# Side-chain swaps in a minibinder against Aureimonas Omp10

A tyrosine on a strand of the target, met by a pair of phenylalanines from the binder, marked the site studied here. Around it lay nonpolar strand residues, a glycine- and proline-containing loop, and another loop bearing threonines and an arginine. The target was the outer membrane lipoprotein Omp10 from Aureimonas, and the binder was a 79-residue miniprotein. All structures and binding outcomes below were predicted by computation, and none was measured in an experiment.

Target sequence: MRPALVLASLVGAASALSGCQLEPQRQIALAPPQAVIEGQWNSVGGPVAYISSFSAGRFTSKTADGARVLADGSYTKTSPTQVAIIFTSTTRNTRESVNCNLMSAERLACVNSAGARFELARRAGV

Starting binder sequence: SSKADKAFERMIMEIIKKQMKKYLKEKKKDGKKALKAFRKKLKQIEKFLLIFDPLGKKILSKVKAAVADFFRRNPPPSQ

In the starting model, binder helix 2 supplied most of the interface, including F48 and F52 against target Y50. Helix 1 reached target R68, and the loop after helix 2 met target R92 and E96. Each mutant was made from, and compared with, the working design, meaning the best design up to that point. Swaps always refer to binder residues.

## 1. Mutant A4N, D5S, L50V, I51K

Combining A4N, D5S, L50V and I51K made predicted binding far weaker. In helix 1, A4 had only grazed target R68, T90 and T91, and D5 target T91 and R92. In helix 2, the L50 backbone had hydrogen-bonded to target N112, and I51 had rested on target F118. The mutant could not be placed reliably. A charge beside F118 was a plausible cause, although the four effects were not separable here.

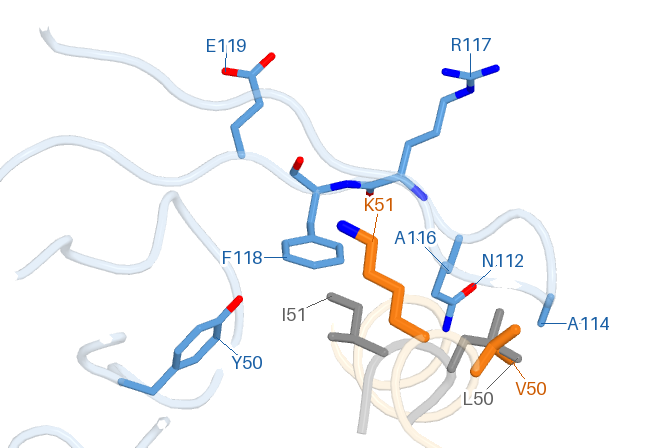
I51K and L50V laid onto the earlier pose near target Y50, N112, A116 and F118, with old side chains in gray, new ones in orange and target residues in blue. Only one of the repeated predictions is pictured each time, with dashes for its possible hydrogen bonds; a bond that most other predictions lack is treated as absent in the text.

## 2. Mutant F48Y

With F48Y, predicted binding was much weaker. This helix 2 phenylalanine had lain against target P47, V48, Y50 and L70, whereas the tyrosine mutant had no dependable binding geometry. Tyrosine adds only a hydroxyl, so this largely nonpolar patch may have offered that group neither room nor a hydrogen-bond partner.

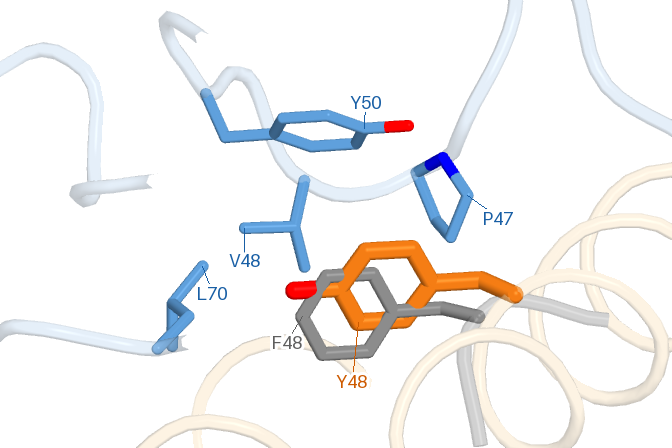
F48Y among target P47, V48, Y50 and L70.

## 3. Mutant M11V, Q44P

The pair M11V and Q44P weakened predicted binding. M11 in helix 1 had contacted target R68, and Q44 in helix 2 had contacted target G46; where their replacements sat was uncertain. Proline lacks the backbone amide hydrogen that a helix uses and may have distorted helix 2, but the shorter reach of valine could also have contributed.

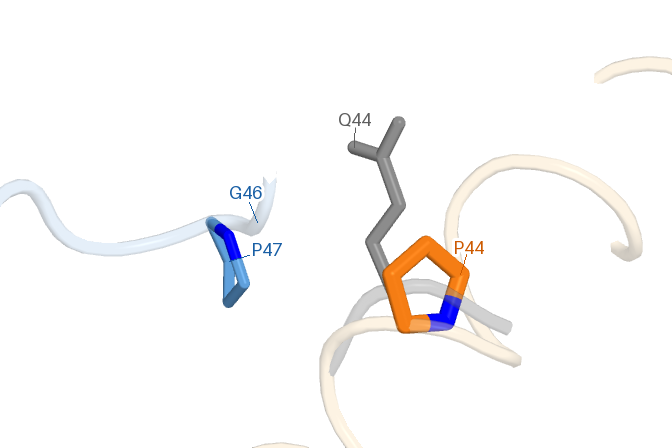
Q44P beside target G46 and P47.

## 4. Mutant Q44L, F48M, F52L, D53E

Together, Q44L, F48M, F52L and D53E gave far weaker predicted binding. They removed both aromatic rings facing target Y50 and L70, altered the side chain at target G46, and lengthened the loop acid that had formed a salt bridge with target R92. No trustworthy complex emerged. Keeping the general nonpolar or acidic character of positions 48, 52 and 53 was not enough in this combination, though no single swap could be blamed.

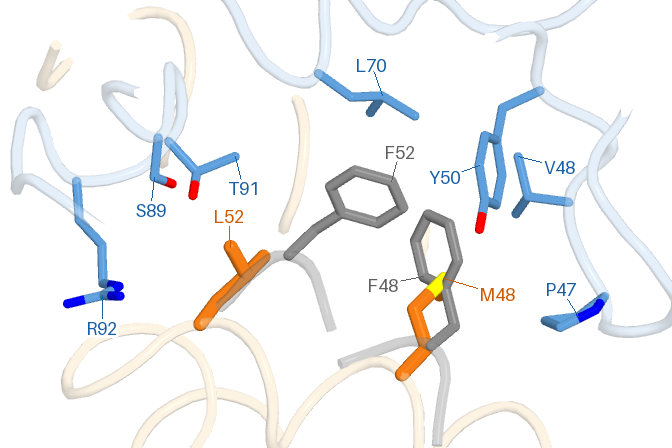
F52L and F48M superimposed on the earlier pose, with target P47, V48, Y50, L70 and R92.

## 5. Mutant I51M

I51M alone sharply weakened predicted binding. Isoleucine had packed from helix 2 against target F118, and with methionine the binder's position became unclear. Both residues are nonpolar, which suggested that the compact, branched shape of isoleucine mattered. Methionine is longer and has more flexibility to lose on packing.

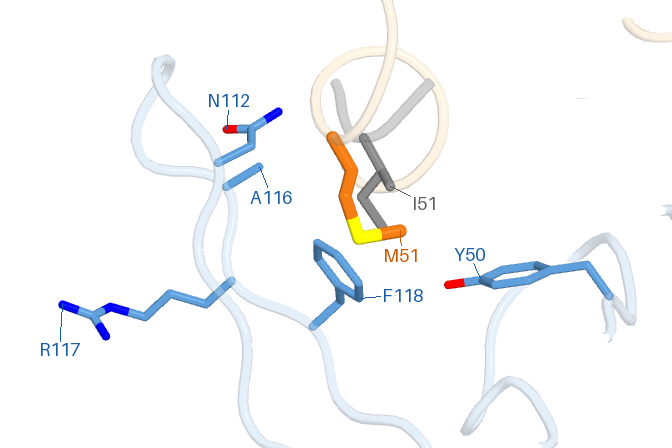
I51M laid onto the earlier pose near target Y50, N112 and F118.

## 6. Mutant I51K

Predicted binding of the single mutant I51K was also far weaker. No reliable arrangement replaced the contact between isoleucine and target F118. Lysine shares methionine's unbranched flexibility and adds a charge that is costly to shield from water, either of which may have hurt. This swap was thus sufficient for a loss like that of mutant 1, without showing that the other swaps there were harmless.

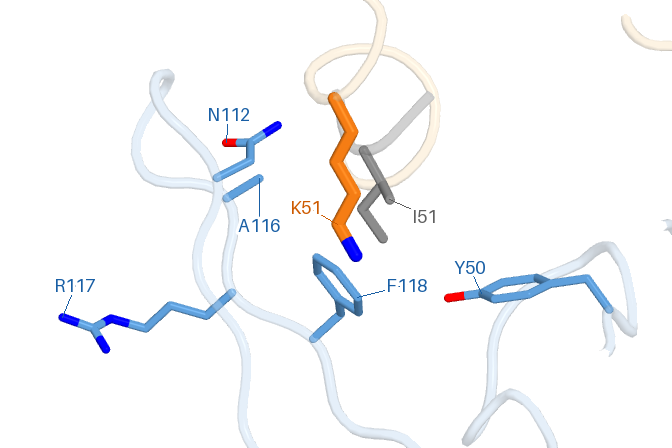
I51K overlaid on the earlier pose, with target Y50, N112, R117 and F118.

## 7. Mutant F52E

The F52E swap left predicted binding much weaker. At the end of helix 2, F52 had nestled among target Y50, S61, L70 and A71. The glutamate mutant gave no credible pose, probably because a carboxylate needs water or a countercharge and cannot reproduce the broad nonpolar face of a ring.

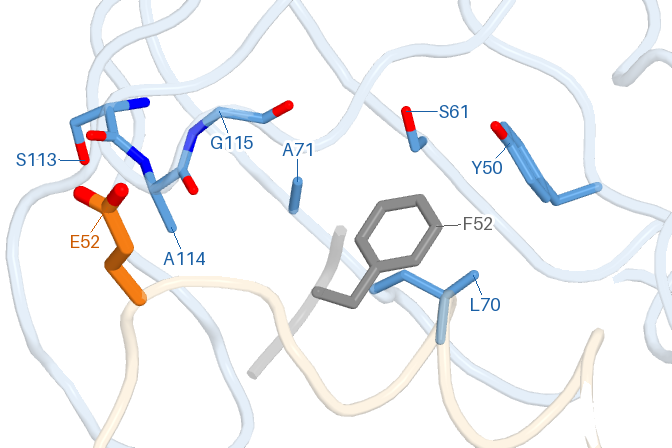
F52E laid onto the earlier pose near target Y50, S61, L70 and A71.

## 8. Mutant F52V

F52V likewise produced far weaker predicted binding. Valine kept the position nonpolar, yet no contacts with target Y50, S61, L70 or A71 could be assigned with confidence. Taken with the glutamate result, this implied that the pocket called for the size or flat shape of phenylalanine as well as its hydrophobicity.

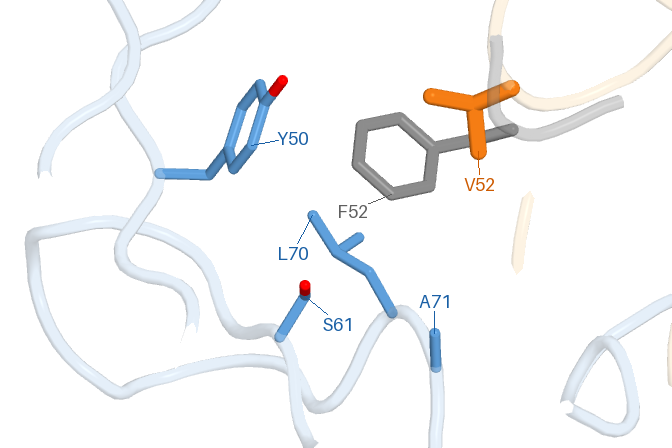
F52V with target Y50, S61, L70 and A71.

## 9. Mutant Q44M, L50M

After Q44M and L50M, predicted binding was essentially unchanged. M44 touched target G46 as glutamine had, M50 kept the backbone hydrogen bond to target N112, and binder F8 gained a contact with target L70. A main-chain bond can survive a change of side chain, which may explain the tolerance at position 50. Neither helix 2 swap was retained.

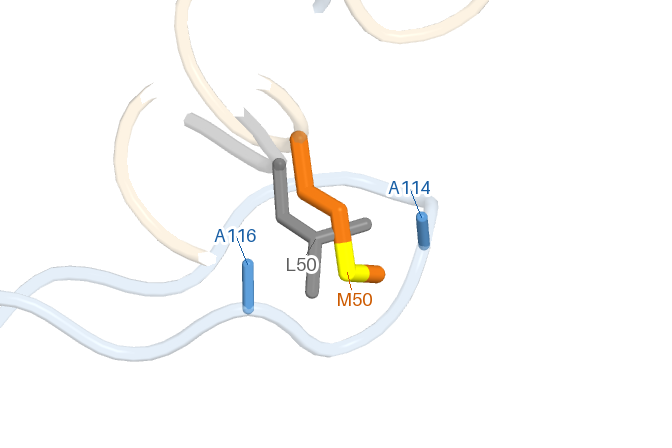
L50M beside target A114 and A116.

## 10. Mutant F48V, D53N

Pairing F48V with D53N greatly weakened predicted binding. The first swap shrank the side chain that had spanned target P47, V48, Y50 and L70, and the second removed the charge paired with target R92. Because the mutant's placement was unresolved, this result alone could not distinguish lost packing from lost charge.

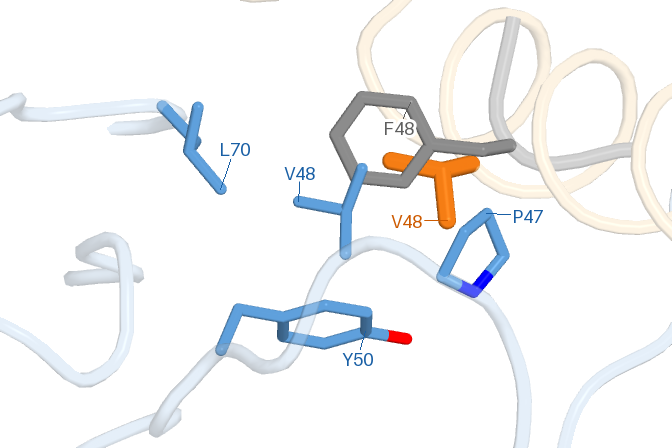
F48V among target P47, V48, Y50 and L70.

## 11. Mutant I45V

I45V left predicted binding about the same. The smaller helix 2 residue still lay against target P47, although binder M11 lost its contact with target R68. The extra carbon of isoleucine appeared dispensable for reaching the proline ring. The starting sequence remained the working design.

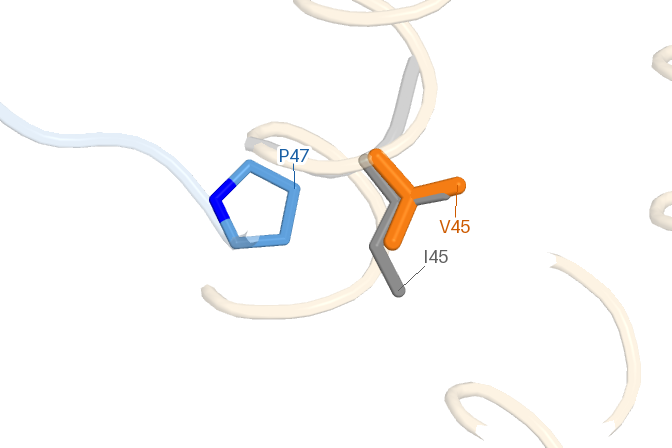
I45V next to target P47.

## 12. Mutant D53N

On its own, D53N strengthened predicted binding. This loop residue gave up its salt bridge with target R92 but stayed against that side chain and formed a hydrogen bond to target T91. Binder F8 also gained contact with target L70. Exposed salt bridges often yield little net benefit, and the neutral amide may have suited this loop better. The result pointed to F48V as the damaging swap in mutant 10. D53N entered the working design.

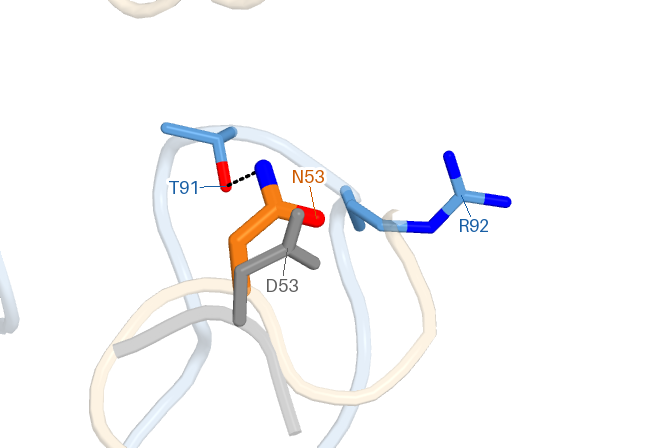
D53N with target T91 and R92.

## 13. Mutant D5E

With D5E, predicted binding became stronger. In the working design, this helix 1 aspartate had leaned on target T91, whereas glutamate formed a salt bridge with target R92. The added methylene probably let the acid reach the arginine, which no longer had a charged partner at binder position 53. The swap was kept.

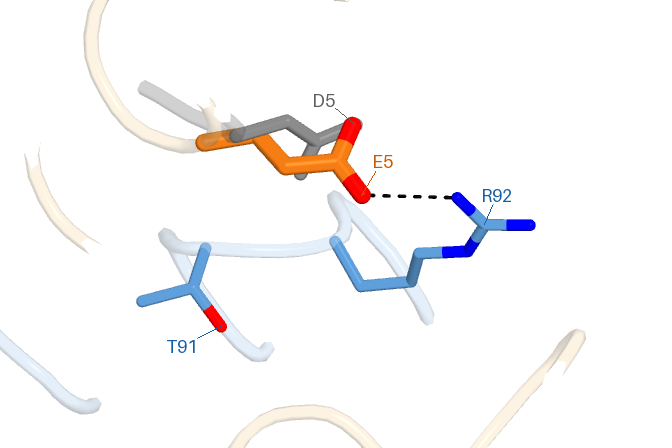
D5E near target T91 and R92.

## 14. Mutant M11F, K41S

The double swap M11F and K41S gave stronger predicted binding. M11 had merely brushed target V48, T63 and R68, while F11 packed against them. In helix 2, S41 preserved the lysine's contact with target P47. Nearby, binder I15 gained target P47 and V48, as binder F8 lost target L70 and binder F48 lost target P47. The new ring plausibly seated helix 1 more fully, but neither swap was tested alone. Both were carried forward.

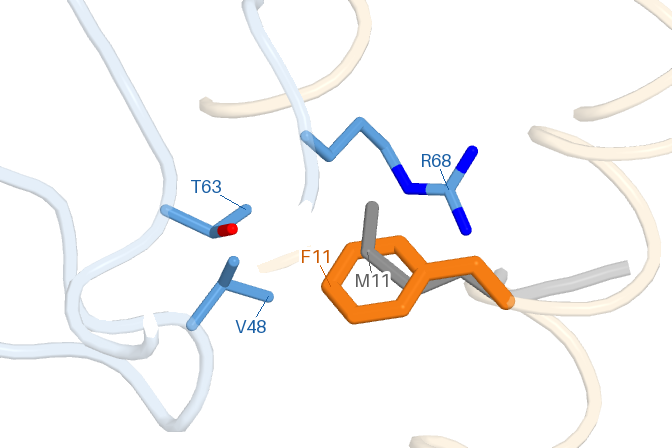
M11F with target V48, T63 and R68.

## 15. Mutant Q19E

Q19E made predicted binding weaker. Glutamine and glutamate both reached from helix 1 to target P47, so the contacts did not explain the difference. Placing a charge beside a nonpolar ring may have carried a cost in this background. The working design stayed as it was.

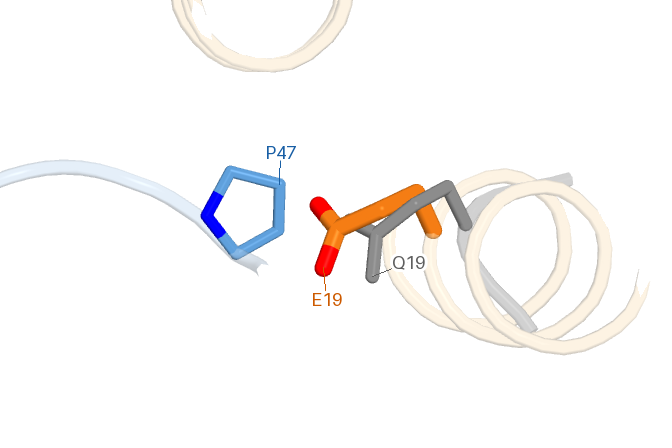
Q19E beside target P47.

## 16. Mutant L55G

For L55G, predicted binding was stronger. This loop position made only glancing contact with target R92 before and after, but the backbone of neighbouring binder P54 gained a hydrogen bond to that arginine. Glycine permits backbone angles that leucine disfavors and may have let the loop settle closer. L55G was retained.

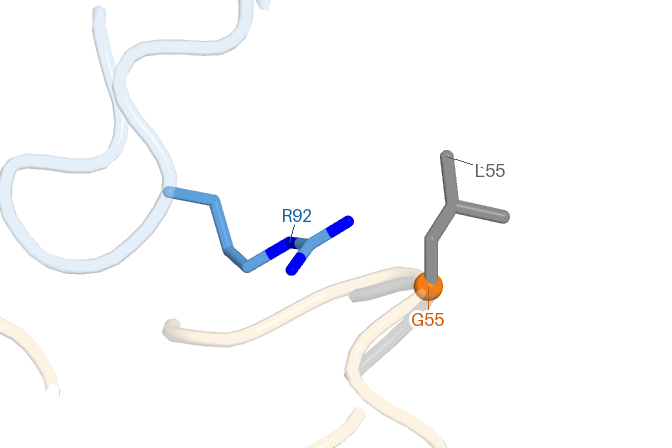
L55G near target R92.

## 17. Mutant E14D, Q19E, F48V, L50Q

Introducing E14D, Q19E, F48V and L50Q together strengthened predicted binding. In helix 1, position 14 had no lasting target contact in either form, and position 19 stayed on target P47. Binder V48 held the contacts with target V48 and Y50 but no longer reached target L70. Binder Q50 kept the backbone bond to target N112 and added packing against target A116. Elsewhere, binder E5 picked up target T91, while binder Q44 gained target P47 and a hydrogen bond to the backbone of target V48.

Both Q19E and F48V had earlier accompanied weaker predicted binding. Perhaps the smaller valine let helix 2 shift toward the target loop once F11 and I15 supported that region, or perhaps the other swaps outweighed a remaining cost. Credit could not be divided, and all four joined the working design.

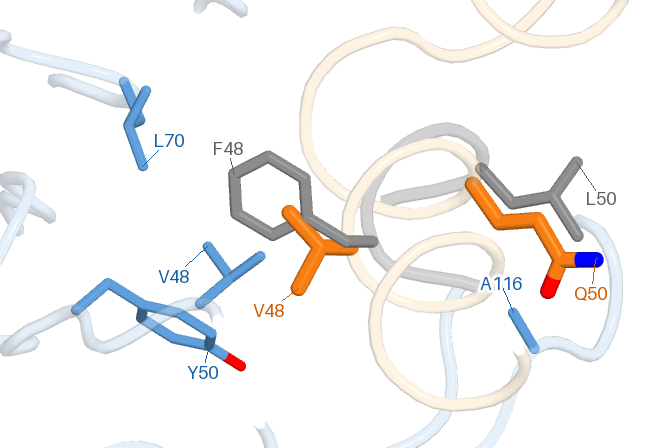
F48V and L50Q with target V48, Y50, L70 and A116.

## 18. Mutant A7Q, I15V, I45Y, K47R

The combination A7Q, I15V, I45Y and K47R led to far weaker predicted binding. Q7 packed against and hydrogen-bonded to target R68, which alanine had scarcely reached. V15 kept target P47 but lost target V48, while Y45 added target V48 to its P47 contact. R47 preserved the hydrogen bond to the target R117 backbone, but its packing moved from target R117 and F118 to A116.

Binder F11 also lost target R68, and binder Q44 let go of target P47 and shifted its hydrogen bond from the backbone of target V48 to that of G46. The new contacts may have displaced more useful ones, though no swap was isolated. None was kept.

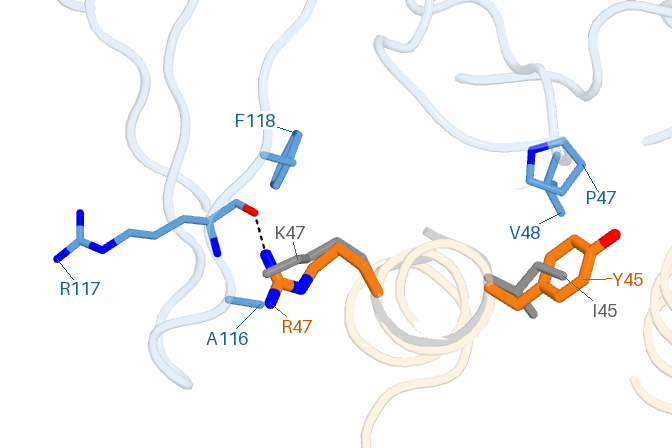
K47R and I45Y with target P47, V48, A116, R117 and F118.

## The resulting design and the target's preferences

Mutant 17 was the best design overall, with a confidently modelled interface and far stronger predicted binding than the start. It carried D5E, M11F, E14D, Q19E, K41S, F48V, L50Q, D53N and L55G.

Final binder sequence: SSKAEKAFERFIMDIIKKEMKKYLKEKKKDGKKALKAFRKSLKQIEKVLQIFNPGGKKILSKVKAAVADFFRRNPPPSQ

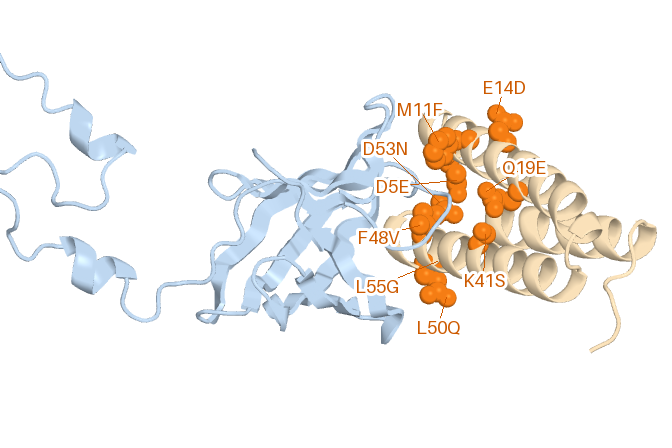
The whole final complex, with the target in pale blue, the binder in pale orange and side chains that differ from the start as orange spheres.

The predictions favored a nonpolar core on binder helix 2, with branched I51 against target F118 and aromatic F52 among target Y50, S61, L70 and A71. Around target P47 and V48, the favored design offered aromatic F11, aliphatic I15 and I45, and a Q44 amide bonded to the target backbone. Binder K47 bonded to the backbone of target R117, and position 50, which bonded through its own main chain, accepted several side chains. At target T91 and R92, the predictions preferred a neutral amide at binder position 53, a longer acid at 5 and glycine at 55.

They disfavored methionine or lysine at 51, glutamate or valine at 52, and tyrosine at 48, with less direct evidence against proline at 44. Valine at 48 and glutamate at 19 were favored only within one later combination, so the predictions supported judging those swaps alongside the rest of the sequence.